The target is a winged helix DNA-binding domain-containing protein from Actinomycetes.

Target sequence: MAPTDFDGVLLDPTRLSIVALLAGVEWAEFGWVRDEAGLSPSALSKQISTLEAKGYVEVEKGYVGKRPRTWVNLTADGRRALESHVAALNRIVEDSRRAGAAGGSSGTGGTGGTGGTGEG

Starting minibinder: SKEEAEFASEVISEAIRIARENGKEEALRYLKRERKRIRKQSGRAQYLAALFIAQFIINSEDYDRLERFLEFVEALLNQ

Predicted structure:
């Protein structure tokens, strides 16, 4: 199956992690997301910008006291994209099981490396 | 890689057991602990993605879907 059947934005494991993390909460503070995803601030900022441009997250800026804060939330489109991506991964397993069960092991005959133990 | 997939499959298997026996909140706490543990190791972005997907599925309480996702992770071990 060609990669174009997958959402290219979610093929990046880091972006996939962020989207999946956000799917379990509502409006997460940037620092919390950074810590949970294990990213530097600049790396997370770059990933959030990419996701925002795709419409998968929304960003809101404000203050807690006098300190600027950024909140991130998964959009409905982002949630649907995640669900479609997971469904596509599961379909790969189903196709692989069918191919493995039906095709047999034509590529690698399994006779190497184990003949010695019975004669000791 | 193969070691990454083995770790993820073990964690997801345990998360499924915990979710079925102790409820989704306990499974989510378990996944969070394991994500933090694996985050300290280099070369693990795909593991983290797998564990976050497991978290996403557990939030919907669709444990059959989570078992199918575990099959995906295990298939990576056999490739």
């Amino acid at each position: 199956m060609a990669p174009t059947d997958f959402d290219g934005v979610l093929l990046d494991p880091t972006r996939l992690s962020i989207v999946a993390l956000l799917a379990g909460v509502e409006w997460a503070e940037f620092g919390w997301v950074r810590d949970e995803a294990g990213l530097s601030p600049s790396a997370l900022s770059k990933q959030i910008s990419t996701l925002e441009a795709k419409g998968y997250v929304e960003v809101e800026k404000g203050y807690v006291g006098k300190r600027p804060r950024t909140w991130v939330n998964l959009t409905a489109d982002g949630r649907r994209a995640l669900e479609s991506h997971v469904a596509a991964l599961n379909r790969i397993v189903e196709d692989s099981r069918r191919a493995g069960a039906a095709g047999g092991s034509s590529g690698t005959g399994g006779t190497g490396g184990t003949g010695g133990t019975g004669e000791g | 890689s193969k070691e990454e997939a083995e770790f993820a499959s073990e964690v997801i298997s345990e998360a499924i057991r915990i979710a079925r026996e102790n409820g989704k909140e306990e499974a989510l706490r378990y996944l969070k602990r394991e994500r933090k543990r694996i985050r300290k190791q280099s070369g693990r972005a795909q593991y983290l993605a797998a564990l976050f997907i497991a978290q996403f599925i557990i939030n919907s309480e669709d444990y059959d879907r989570l078992e199918r996702f575990l099959e995906f992770v295990e298939a990576l071990l056999n490739q």

The site is mostly helical. It includes the target's stretch from Pro13 to Gly24, an acidic patch at Asp35 and Glu36, and a helix face bearing Leu82, Val86, Leu89 and Val93. Every structure and binding verdict here comes from computation, not experiment. Each candidate is compared with the incumbent, the best design so far.

How does a candidate with R39K and F69Y fare?

It is inferior by the score, with no reliable pose. In the incumbent, Arg39 on helix 2 only grazes the target's acidic patch, while Phe69 on helix 4 rests on the target's Leu89. Either mutation could be responsible.

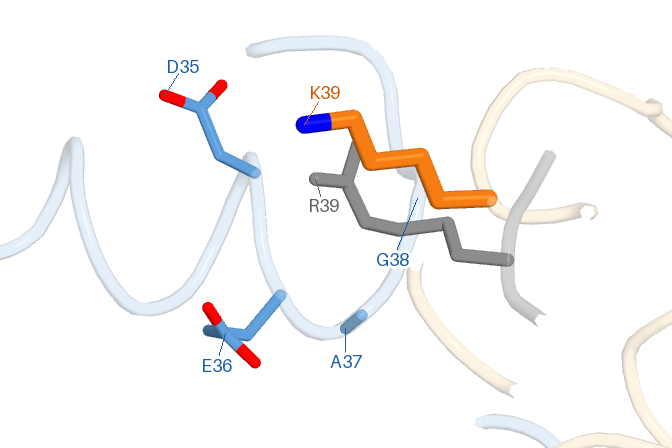
R39K beside target Asp35, Glu36 and Gly38, with the old side chain gray, the new one orange and target residues blue. In every panel, a dashed line is a polar contact in that particular model; some don't hold up in repeat predictions, and the text doesn't count them.

What comes of K36Y with A45L?

The score rates the pair far inferior, and the binder cannot be placed confidently. Its Lys36 was just brushing target Glu36, and its Ala45 target Pro13, Thr14 and Ser17. Added bulk may crowd these edges.

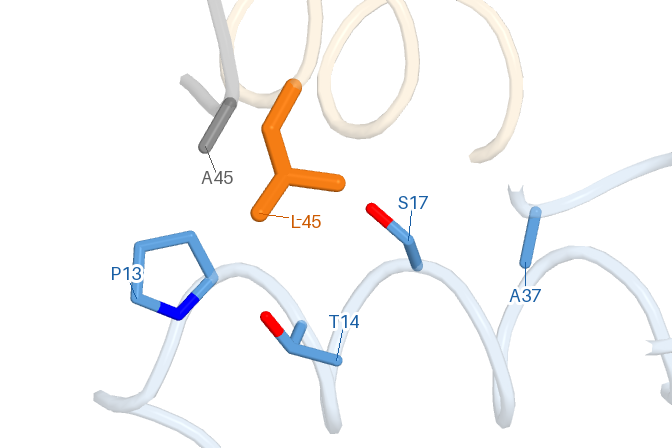
A45L near target Pro13, Thr14 and Ser17.

What happens with F52A and I53V?

This candidate is superior by the score and becomes the incumbent. On helix 3, Ala52 still meets the target's Ser17 and Leu21, and Val53 its Leu16, while binder Arg39 gains contact with the acidic patch. Smaller side chains may let the helix settle closer.

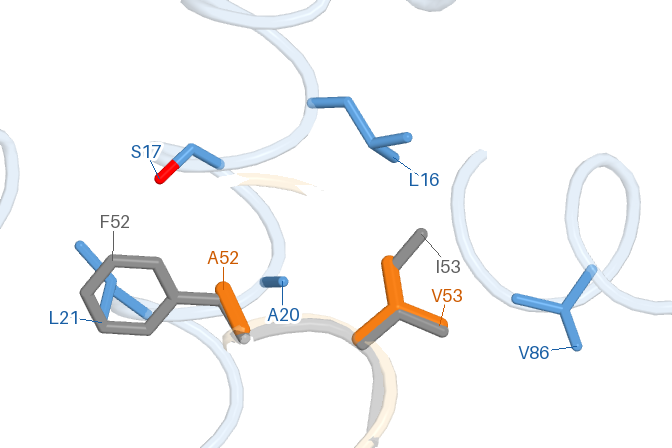
F52A and I53V, with the old binder overlaid on the new pose, near target Leu16, Ser17 and Leu21.

How do R39Y and F69Y do together?

They score as inferior. Binder Tyr39 touches target Asp35 and Gly38, but loses arginine's salt bridge to Glu36 and hydrogen bond to the Asp35 backbone. Binder Tyr69 only skims target Leu89 and Asn90, so both positions give something up.

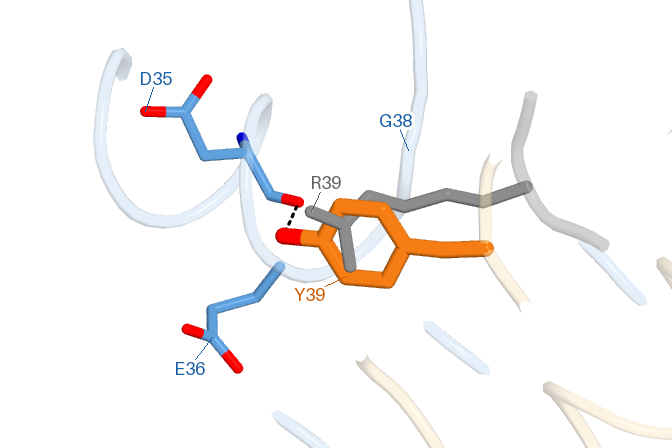
R39Y beside target Asp35, Glu36 and Gly38.

What about E71P and F72L?

The result is inferior by the score. Binder Leu72 keeps phenylalanine's contacts with target Leu89 and Val93. Binder Pro71 trades a salt bridge with target Arg97 for contact with Val93, and proline may also strain helix 4.

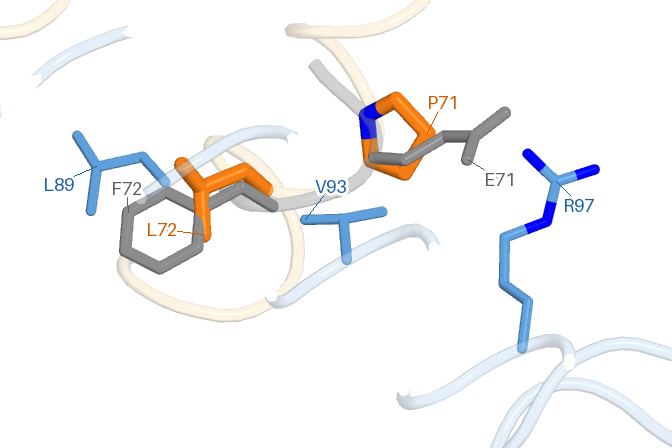
F72L and E71P facing target Leu89, Val93 and Arg97.

What does F69S do alone?

It makes the candidate far inferior by the score, without a dependable pose. A small polar serine cannot cover target Leu89 as phenylalanine does, which suggests that this hydrophobic contact matters.

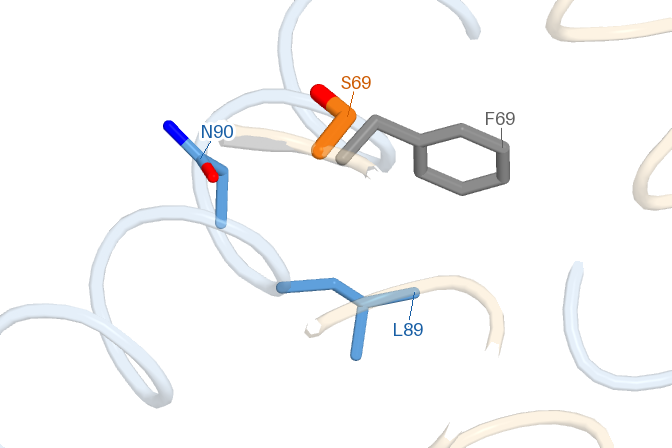
F69S near target Leu89 and Asn90.

How does E21T compare?

It is about level, so the incumbent stays. Neither residue at this helix 1 position has a lasting contact with the target. Binder Arg68 picks up target Glu94, to no evident benefit.

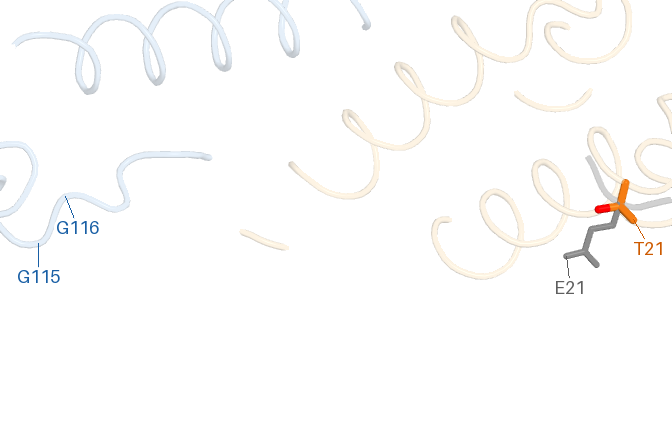
E21T with target Gly115 and Gly116.

What follows from R35K, A45D, F56Y and R65I?

By the score, this set is far inferior, and no convincing pose emerges. In the incumbent, Arg35 and Arg65 form salt bridges with target Glu36 and Glu83, Ala45 meets target Pro13, and Phe56 lies against target Ala23, Leu82, Glu83 and Val86. With all four altered, none can be singled out.

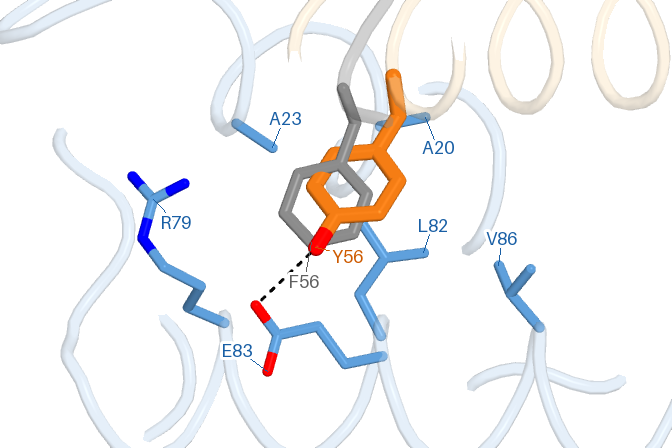
F56Y among target Ala23, Leu82, Glu83 and Val86.

Where do R68A and F69M leave the design?

They leave it inferior by the score. Binder Arg68 lay against target Asn90, which alanine hardly reaches, and Met69 loses the ring's contact with target Leu89. Binder Arg65 gains Asn90, but binder Ala45 slips off target Pro13.

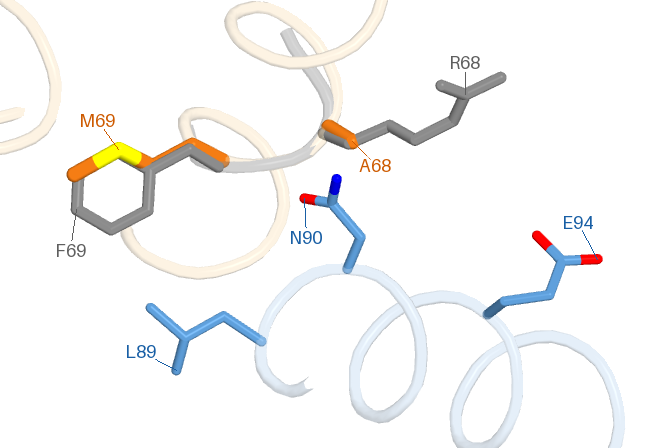
R68A and F69M near target Leu89, Asn90 and Glu94.

What is the effect of R44I?

The candidate scores as far inferior and has no trustworthy pose. Arg44 sits in a binder loop without steady target contact, so the contacts do not explain this. Isoleucine might disturb the turn into helix 3.

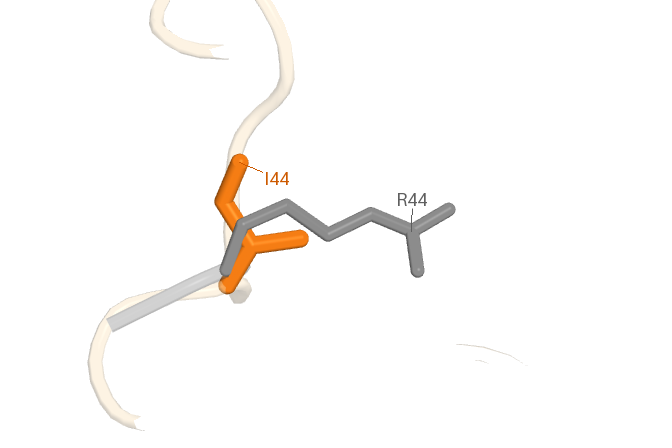
R44I, with no target residue close enough to draw.

How does Q46E turn out?

It is superior by the score and is carried forward. Glutamate touches target Pro13 just as glutamine did. Binder Arg39 gains a hydrogen bond to the backbone of target Glu36 while losing its packing on Asp35, so the benefit may be indirect.

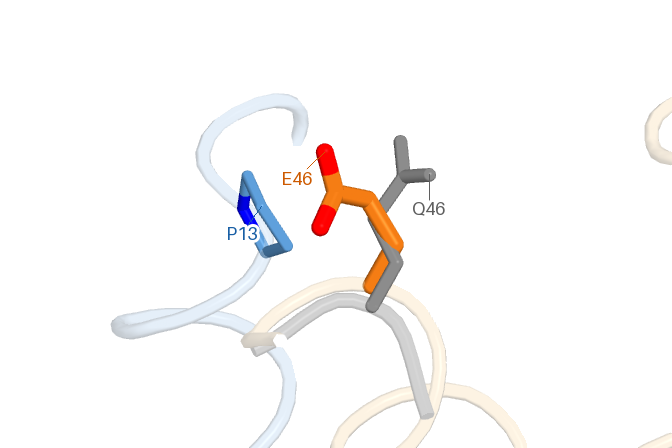
Q46E beside target Pro13.

What do R35I and F72S bring?

They yield a candidate far inferior by the score, with its placement uncertain. Isoleucine cannot make binder Arg35's salt bridge to target Glu36, and serine lacks binder Phe72's greasy surface for target Leu89 and Val93. Either loss could suffice.

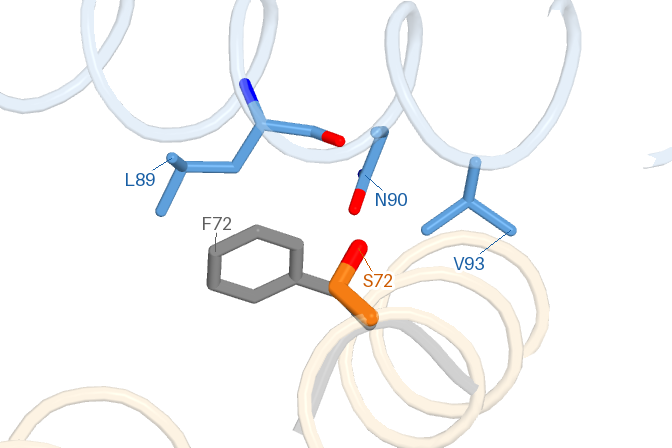
F72S, overlaid on the earlier design's pose, near target Leu89 and Val93.

How do R39V, V53A, R65Y and F72L fare?

The score puts them far below the incumbent, with no credible pose. They remove the binder arginines that hydrogen-bond to the target backbone at Asp35, Glu36 and Glu83, and shrink the side chains against target Leu16, Leu89 and Val93. Their separate effects are unknown.

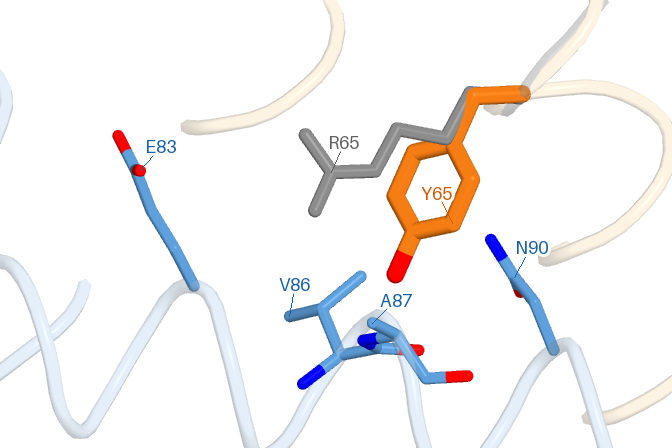
R65Y, overlaid on the earlier design's pose, near target Glu83 and Val86.

What happens with K32R and A75Y?

The pair is superior by the score and joins the incumbent. Where binder Ala75 had no steady partner, tyrosine reaches target Ile92, Val93 and Ser96, while binder Arg32 makes no lasting contact here. The wider hydrophobic coverage plausibly outweighs lost contacts, including binder Arg68's salt bridge to target Glu94, though neither mutation is tested alone.

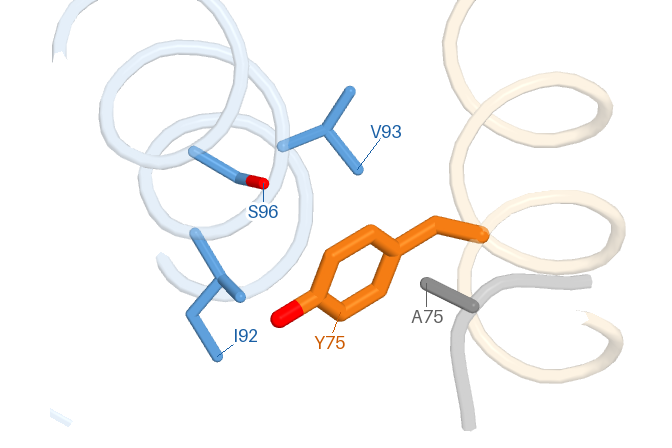
A75Y facing target Ile92, Val93 and Ser96.

What does R65M do?

It proves superior by the score and is kept. Binder Arg65's hydrogen bond to the backbone of target Glu83 gives way to methionine packing on target Val86, which binder Phe56 and Ile57 now also touch. A flexible nonpolar chain seems to suit this spot.

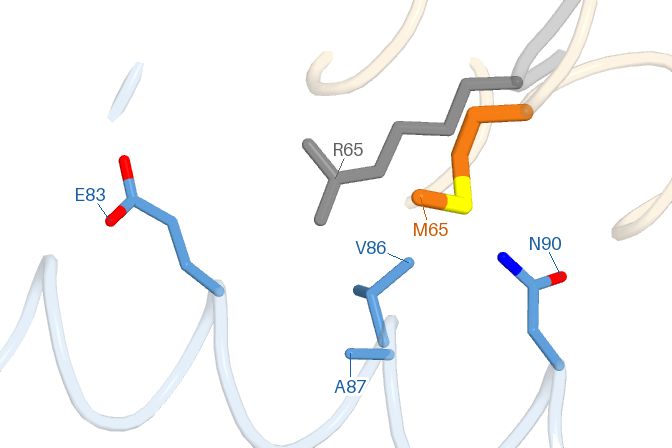
R65M near target Glu83, Val86 and Asn90.

What about M65L with Y75R?

This candidate is inferior by the score. Binder Leu65 touches target Val86 and Asn90, but binder Phe56 and Ile57 lose Val86. At binder position 75, contact moves from target Ser96 to Val93, a hydrophobic partner that may suit charged arginine poorly.

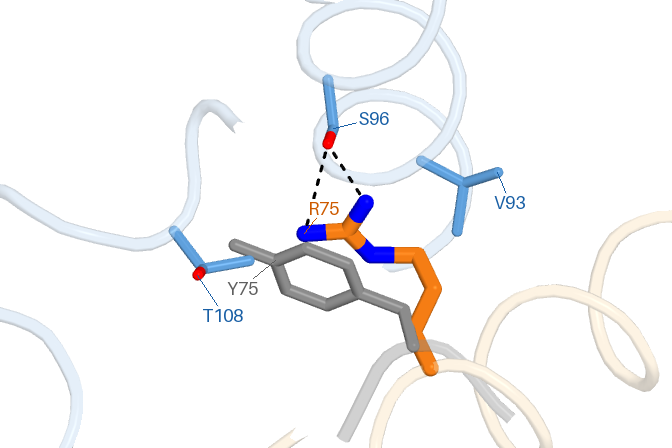
Y75R near target Val93 and Ser96.

How do R32Y and F56Y compare?

They are far inferior by the score. Binder Tyr32 merely grazes target Glu36, and Tyr56 keeps target Ala23 and Leu82 but loses Val86. Hydrogen bonds from binder Arg39 to target Glu36 and binder Ala49 to target Ser17 also disappear. A hydroxyl at position 56 may fit its largely nonpolar surroundings badly.

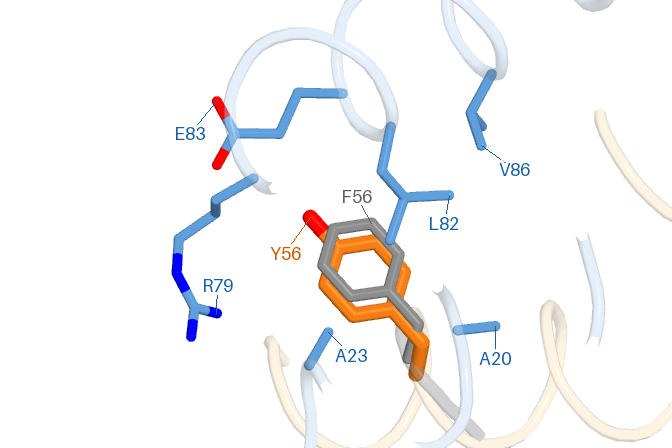
F56Y among target Ala23, Leu82 and Val86.

What comes of F7L, A45K, A50Y and N59H?

The score finds this candidate superior, making it the incumbent. Binder His59 rests on target Gly24, which asparagine scarcely reached, and Lys45 retains target Pro13. Binder positions 7 and 50 have no steady target contact before or after. With binder Phe56 and Ile57 losing target Val86, the contacts only partly explain the gain, and no single mutation earns the credit.

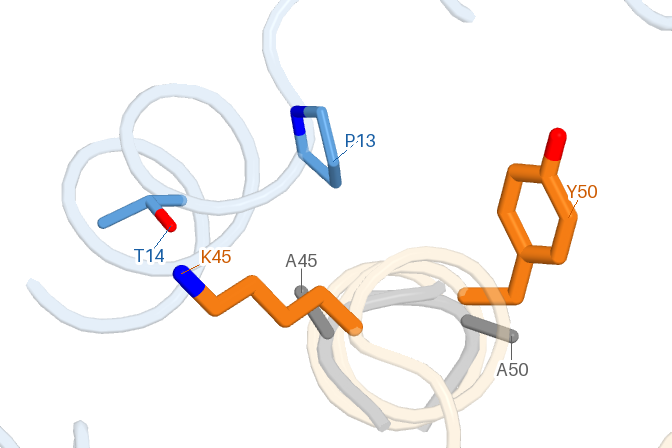
A45K and A50Y near target Pro13 and Thr14.

How does R32K with M65L fare?

It is far inferior by the score. In this incumbent, Arg32 forms a salt bridge with target Glu36, which lysine fails to keep. Binder Leu65 meets target Val86 more fully than methionine did, but binder Val53 loses that contact. The missing bridge is a plausible cause, though not an isolated one.

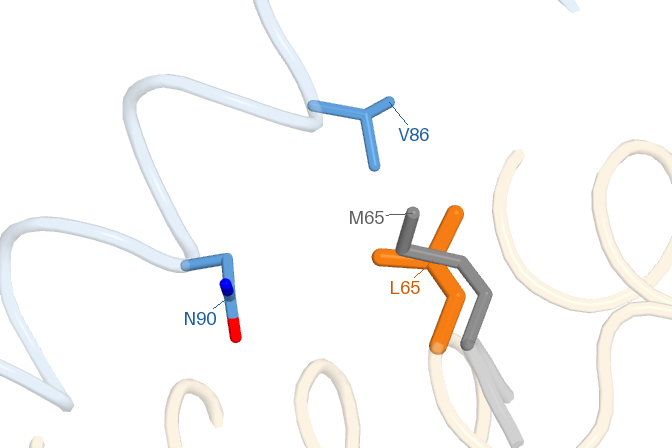
M65L near target Val86 and Asn90.

The best design overall carries F7L, K32R, A45K, Q46E, A50Y, F52A, I53V, N59H, R65M and A75Y. It is far superior to the start by the score, and its predicted interface is confident.

Final sequence: SKEEAELASEVISEAIRIARENGKEEALRYLRRERKRIRKQSGRKEYLAYLAVAQFIIHSEDYDMLERFLEFVEYLLNQ

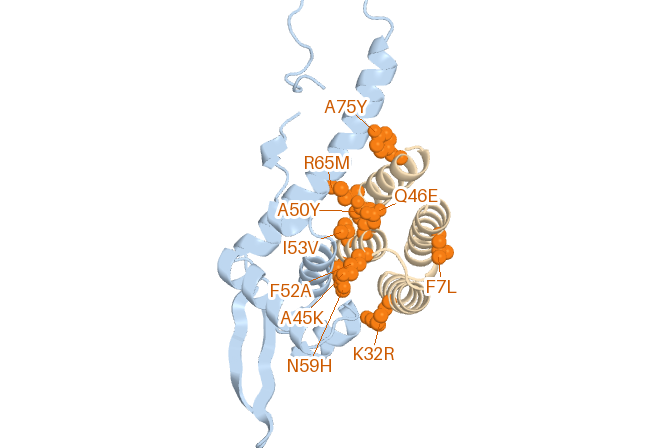
The whole final complex, with the target pale blue, the binder pale orange and side chains that differ from the start as orange spheres.

What does this target want from a binder?

The predictions favor arginines at binder positions 32, 35 and 39, making salt bridges and backbone hydrogen bonds at the target's acidic patch. On helix 3, they favor compact Ala49, Ala52 and Val53 against the target's Pro13 to Leu21 stretch, Phe56 against target Ala23 and Leu82, and Glu46 over glutamine. On helix 4, they favor Phe72 and Tyr75 over target Leu89, Ile92 and Val93, Glu71 paired with target Arg97, and methionine over arginine at 65.

They also favor keeping binder Phe69 and Arg44, although neither is among the final design's main contacts. Serine at 69 and isoleucine at 44 are each predicted to be very costly alone. Tyrosine at 56, leucine at 65, smaller residues at 72 and replacing the three arginines also look best avoided, though that evidence comes only from combined mutations.